User: The target is a winged helix-turn-helix transcriptional regulator from Myxococcia: MPIKCDPPETDRGRIKRWKKTMKFTPDLDERAALLDVVAQSTRLRLFYLLDQLGEVCVCDLAEILGVTQSAVSQQLAKFKAYGLVAARRDNQTLFYRLSDGADVKLLRRVALAGLETQP

The starting design is an 89-residue minibinder: PEEGARRLAEEILRELLERPRLRAQSEAVEEYGREEGIDLAREMRRALAEAVEEARRRGLSVRDAVHRALLAFFKGVLERQEARQRARQ

In silico complex, binder last:
Amino acid sequence: MPIKCDPPETDRGRIKRWKKTMKFTPDLDERAALLDVVAQSTRLRLFYLLDQLGEVCVCDLAEILGVTQSAVSQQLAKFKAYGLVAARRDNQTLFYRLSDGADVKLLRRVALAGLETQP
Amino acid sequence: PEEGARRLAEEILRELLERPRLRAQSEAVEEYGREEGIDLAREMRRALAEAVEEARRRGLSVRDAVHRALLAFFKGVLERQEARQRARQ
């Protein structure tokens, strides 16, 4: 049998009211841009490592990820532009950590929940 | 863009930049502009003012239009920065 869309009359009134009053605000677009930061495998792995290791230097991140320090620094610059990390310099070494904020809390919940941690 | 549109866009921008994540993006864009010798602040203000004028013509929310234009501007600049860094490696 073909699928039909034949809702009751009262449901049509509800949908019309929703359409009349509902607005897609740019807050949704802003949220999508934030989620997009971690929607790529390389950046999600970086976010995961920062979550698991806490404060970490660029050299250790590069070693674990198997990429150059320049590649890691480029990804960290994107996280910094979205307010997701804070940097601390100790002599010529840069250390990074996830920021303490609502965006990081959100990303932990939506991107990392249910993933097993490594001891 | 009209002077009134520029003033309104600046007012809305000031409010939007109270959000820490948008302020961080603004700072990153400014730093990139300084490194490249490009007046990105001027380009941003022009894009936002144009968004105000278009929203008025279409009867759309001016605040929403400025907000969306800002997000698009930040995304575009940061993507250019990433592409340039890859090309130098």

How does it sit on the target?

Model: All structures and outcomes here are computed, with no experimental backing. The binder's helices 2 and 4, with loop residue R19, meet two main target patches. R19, R21, L22, D64, H67, R68 and L71 gather around the acidic stretch from the target's F24 to E30. The binder's Q25, A28 and L78 rest against the target's A81 and Y82, while its C-terminal end reaches the target's K78, Q74 and S70.

User: Is the E82→Y mutant predicted to gain or lose affinity?

Model: It loses predicted affinity, so the start remains the incumbent, the best design so far. The binder's E82, on helix 4, forms a salt bridge with the target's K78. Tyrosine lacks the negative charge, which may be why the mutant has no reliable pose.

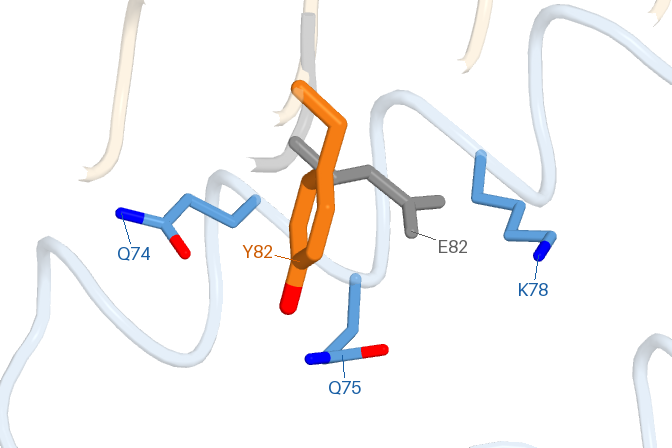
E82→Y beside the target's Q74, Q75 and K78, with the old side chain gray, the new one orange and target residues blue. Only one of the repeated predictions is pictured each time, with dashes for its possible hydrogen bonds; some don't hold up in repeat predictions, and the text doesn't count them.

User: What verdict would you give R68→H/Q89→L?

Model: Unfavourable; modelled binding goes down. R68, on helix 4, hydrogen-bonds to the target's F24 backbone, lies against P26 and pairs with D29. The terminal Q89 hydrogen-bonds to the target's S70. Histidine is shorter than arginine and leucine's side chain cannot hydrogen-bond, but the pose is uncertain and neither replacement can be singled out.

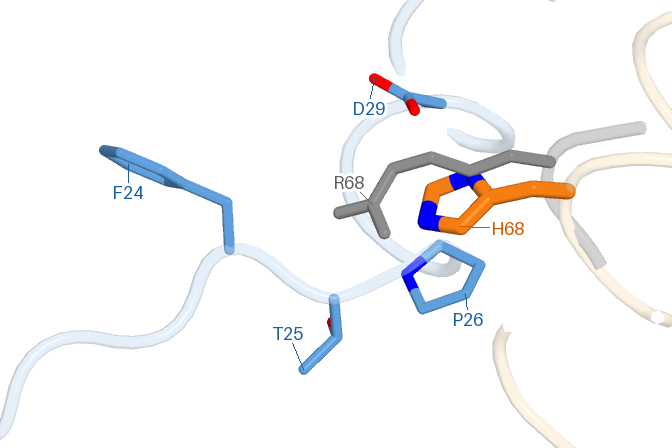
R68→H with the target's F24, T25, P26 and D29.

User: Is the H67→K mutant expected to bind better or worse than the incumbent?

Model: Worse, the predictions say, with no dependable placement. H67, on helix 4, sits against the target's P26 and D27 and hydrogen-bonds to E30. Lysine's charge suits acidic neighbours, but its flexible chain probably cannot stand in for a compact ring.

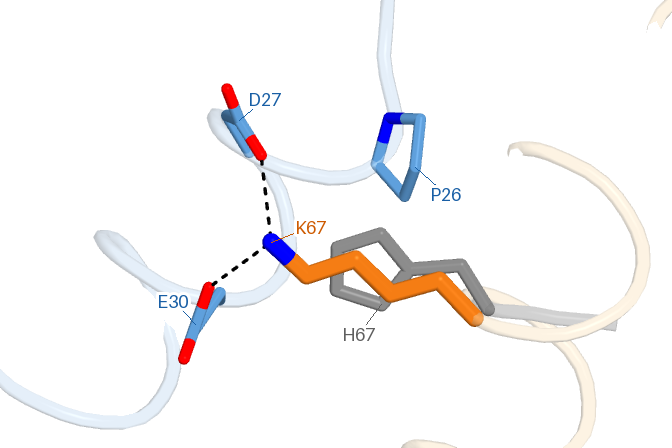
H67→K with the target's P26, D27 and E30.

User: Would R19→S be a stronger or weaker candidate?

Model: Much weaker, the predictions suggest, and its pose is unresolved. From its loop, R19 makes salt bridges with the target's D27 and E30. Serine has neither the reach nor the charge, a likely reason for the drop.

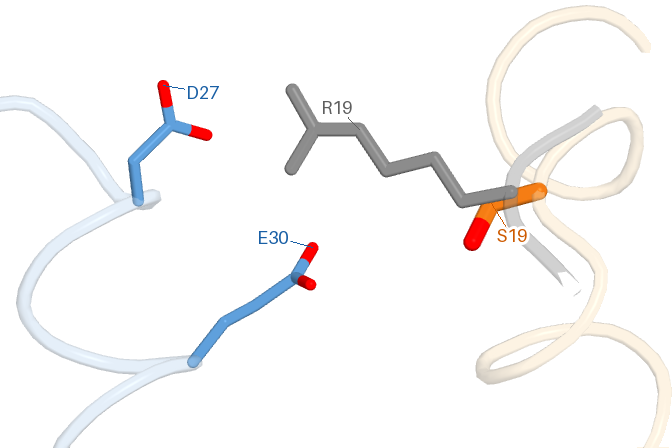
R19→S with the target's D27 and E30.

User: How should R68→Y rank against the incumbent?

Model: Above it in predicted binding, so it becomes the incumbent. Tyrosine gives up the salt bridge to the target's D29, keeps the hydrogen bond to F24's backbone, and lies across T25, P26 and D29. A broad ring seems to serve this surface better than a charge pair.

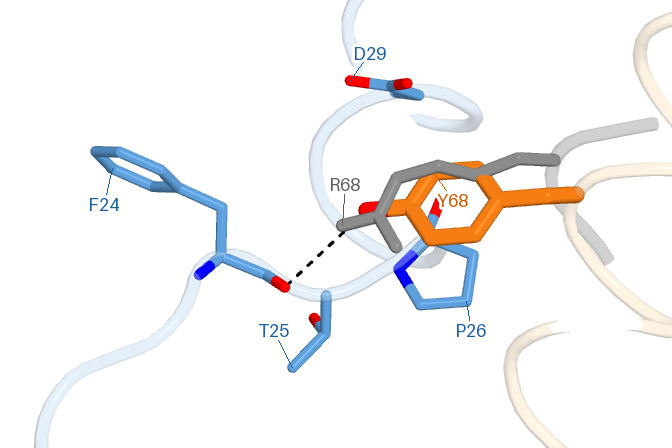
R68→Y with the target's F24, T25, P26 and D29.

User: With Y68 in place, does H67→K gain or lose affinity?

Model: It loses a great deal of predicted affinity and cannot be placed with confidence. The neighbouring tyrosine apparently does not make up for histidine's fit against the target's P26, D27 and E30.

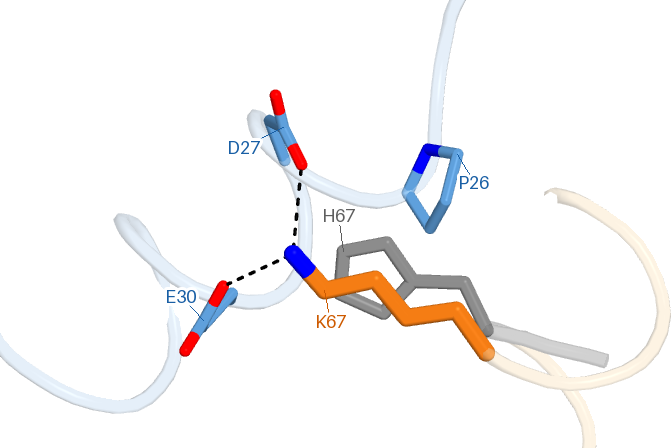
H67→K shown among target residues P26, D27 and E30.

User: What is the verdict on R21→H/L71→F?

Model: Very unfavourable; computed binding falls sharply. R21, on helix 2, forms salt bridges with the target's E30 and D103, while the binder's L71, on helix 4, nestles against the target's D29 and E30. Histidine may fit poorly or phenylalanine may crowd the site; with both changed and no trustworthy pose, the cause stays open.

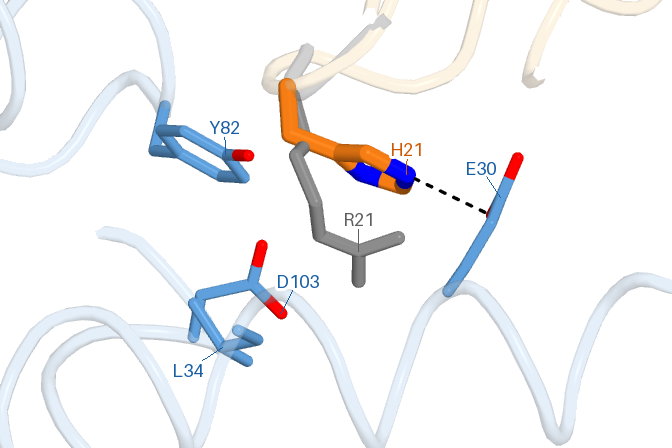
R21→H with the target's E30, L34, Y82 and D103.

User: Compared with the incumbent, how well is the H67→R mutant predicted to bind?

Model: Far worse in the model, with no settled pose. Arginine, like lysine, puts a long, positive side chain beside the target's D27 and E30. Both fare badly, suggesting that histidine's size and hydrogen-bond geometry matter more than added charge.

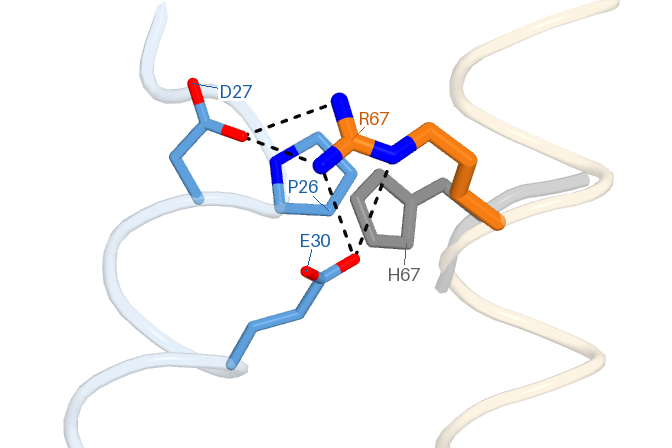
H67→R with the target's P26, D27 and E30.

User: Is Y68→V a stronger or weaker candidate?

Model: Much weaker, by prediction, and its position on the target is unclear. Valine is hydrophobic, but probably too short to cover the target's T25, P26 and D29, and its side chain cannot hydrogen-bond to F24.

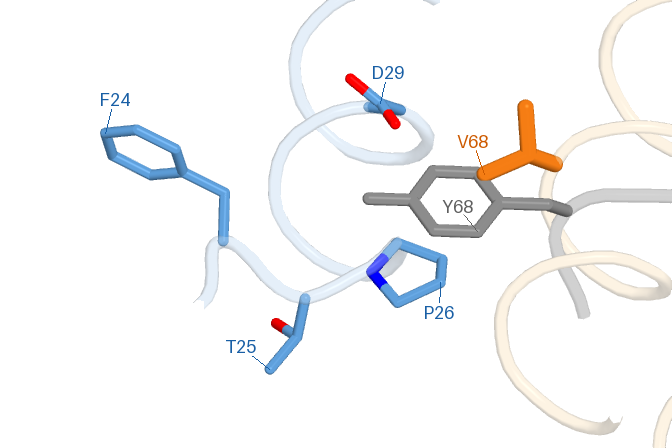
Y68→V with the target's F24, T25, P26 and D29.

User: Where does R21→N rank?

Model: Far above the incumbent in predicted binding, and it takes over. The salt bridges to the target's E30 and D103 give way to a hydrogen bond with E30 and contact with L34. Elsewhere, the binder's A24 now meets the target's Y82, and the binder's E82 gains a salt bridge to the target's R43. The shorter polar side chain may let the helices settle more snugly.

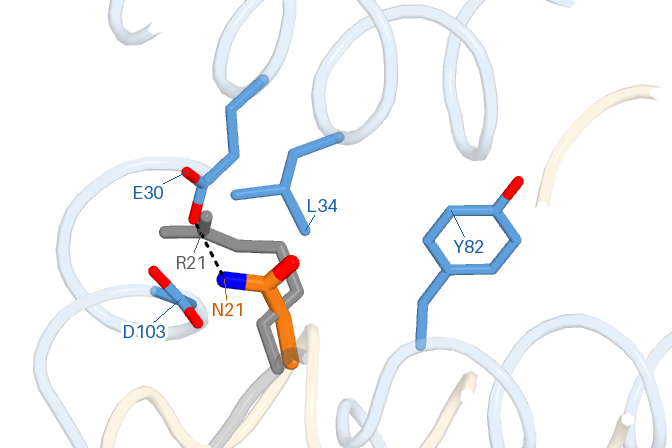
R21→N with the target's E30, L34, Y82 and D103.

User: Does A24→L/Q25→Y gain or lose affinity?

Model: It loses heavily in predicted affinity, leaving no credible pose. Both residues, on the binder's helix 2, touch the target's Y82, and Q25 makes a backbone-to-backbone hydrogen bond with the target's A81. Larger side chains could push those backbones apart, though either replacement might be responsible.

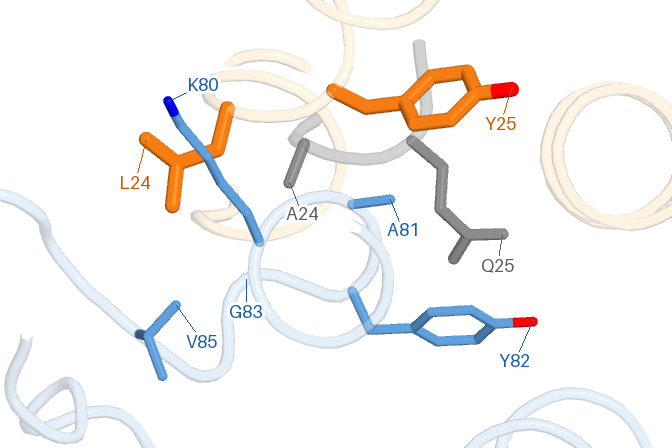
A24→L/Q25→Y with the target's K80, A81, Y82, G83 and V85.

User: How would you judge Y68→N?

Model: Unfavourable; expected binding goes down. In the incumbent, tyrosine covers the target's T25, P26 and D29, whereas asparagine reaches only P26. The binder's N21 also loses contact with the target's L34. As with valine, a small side chain seems to leave too much uncovered.

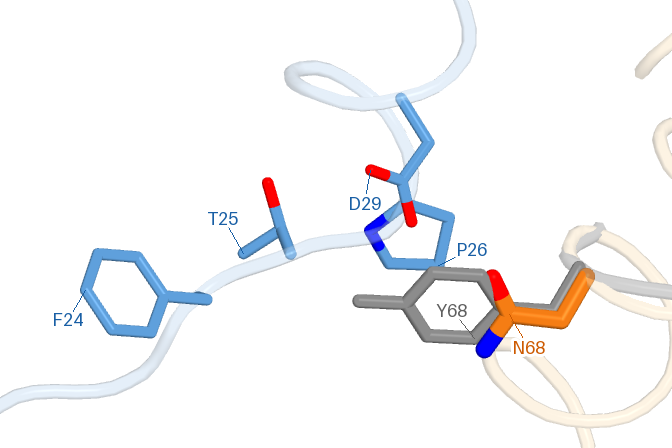
Y68→N with the target's F24, T25, P26 and D29.

User: Would the G76→A mutant bind better or worse than the incumbent?

Model: Neither; predicted binding is about equal, and the incumbent stays. This helix 4 position makes no lasting target contact with either residue. Alanine generally favours helices more than glycine does, but no benefit shows, and the binder's L78 loses its contact with the target's A81.

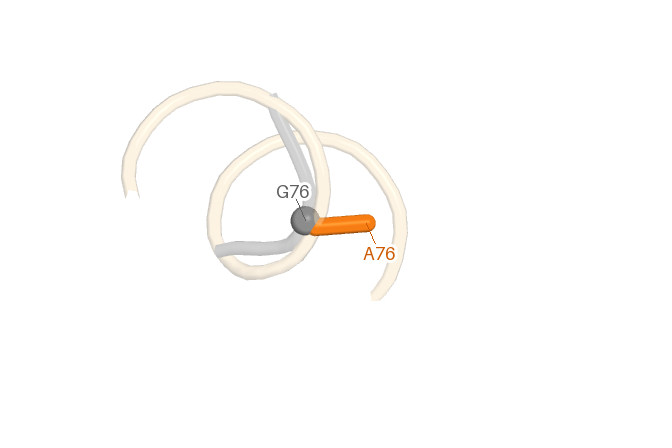
G76→A, with no target residue near enough to draw.

User: Would N21→L be stronger or weaker?

Model: Much weaker, according to the model, with no convincing pose. Leucine is close to asparagine in size and might suit the target's L34, but it cannot hydrogen-bond to E30. Shortening the original arginine is apparently not enough without a suitable polar group.

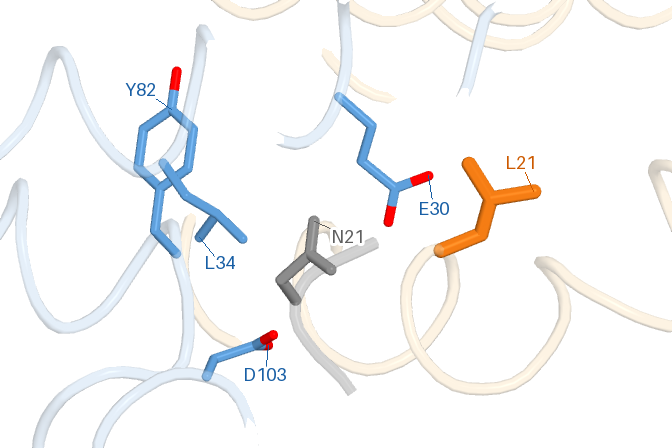
N21→L laid onto the earlier design's pose, with the target's E30, L34, Y82 and D103.

User: How does E2→S/G76→A rank against the incumbent?

Model: Above it in computed binding, and both replacements carry forward. Neither position 2, in the N-terminal loop, nor position 76 touches the target steadily before or after, so contacts do not explain the gain. G76→A alone comes out about level, which points to E2→S or to the combination.

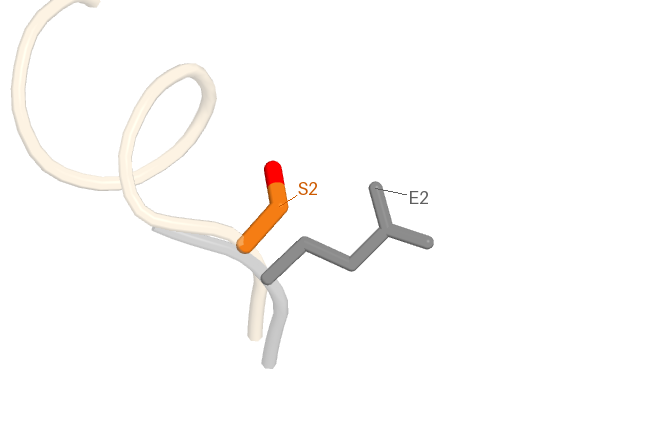
E2→S, with no target residue near enough to draw.

User: Does L78→W gain or lose affinity?

Model: It loses predicted affinity. The binder's L78, on helix 4, now rests on the target's Y82, and tryptophan touches both Y82 and A81. The extra contact does not account for the loss; the bulky ring may simply fit less comfortably.

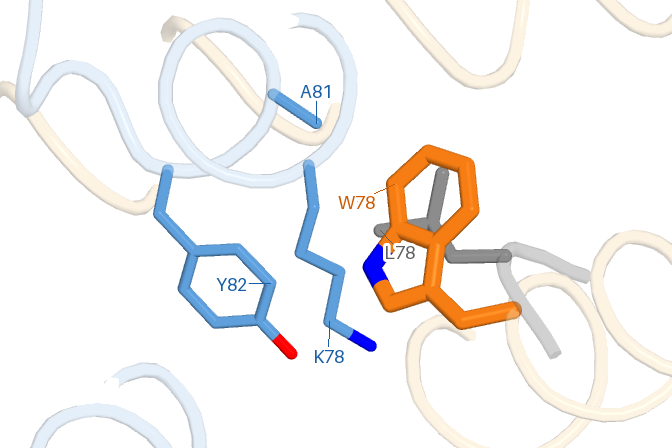
L78→W with the target's K78, A81 and Y82.

User: What verdict does R19→H get?

Model: Strongly unfavourable; modelled binding drops steeply and the pose is indeterminate. Histidine is shorter than arginine and mostly neutral, so, like serine, it probably cannot maintain the salt bridges with the target's D27 and E30.

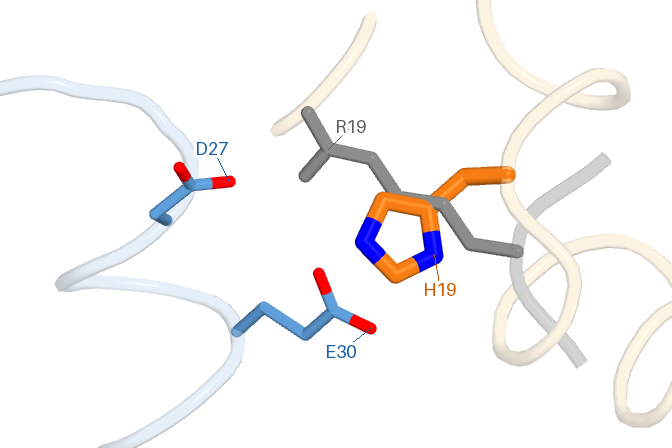
R19→H with the target's D27 and E30.

User: Which design is best overall?

Model: The one carrying E2→S/R21→N/R68→Y/G76→A, which has a confidently modelled interface and is predicted to bind far better than the start: PSEGARRLAEEILRELLERPNLRAQSEAVEEYGREEGIDLAREMRRALAEAVEEARRRGLSVRDAVHYALLAFFKAVLERQEARQRARQ

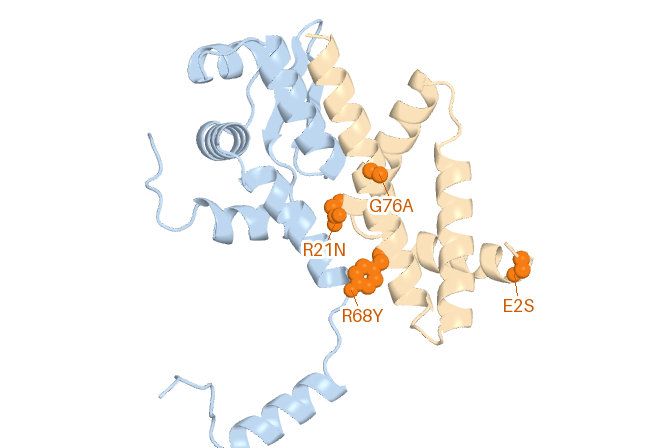
The whole final complex, with the target pale blue, the binder pale orange and side chains that differ from the start as orange spheres.

User: What does this target want from a binder?

Model: Around the target's acidic stretch, the predictions favour a long, positive arginine at binder position 19, a compact histidine at 67 and a short, polar asparagine at 21, all engaging the target's E30. At 68 they favour tyrosine spread over the target's T25, P26 and D29; its early hydrogen bond to F24 is absent from the final model, so coverage looks like the steadier feature. The binder's L22, D64 and L71 complete this patch, though none is tested alone.

At the other patch, the favoured design keeps A24, Q25, A28 and L78 against the target's A81 and Y82, and an acidic residue at binder position 82 pairing with the target's R43 and K78.

The predictions argue against shortening 19 or 68, putting leucine at 21, removing the charge at 82, and adding bulk at 78 or at 24 and 25 together. They also argue against assuming that an acidic surface wants positive charge everywhere: lysine and arginine both fare worse at 67, and the arginines at 21 and 68 give way to neutral residues with better computed binding.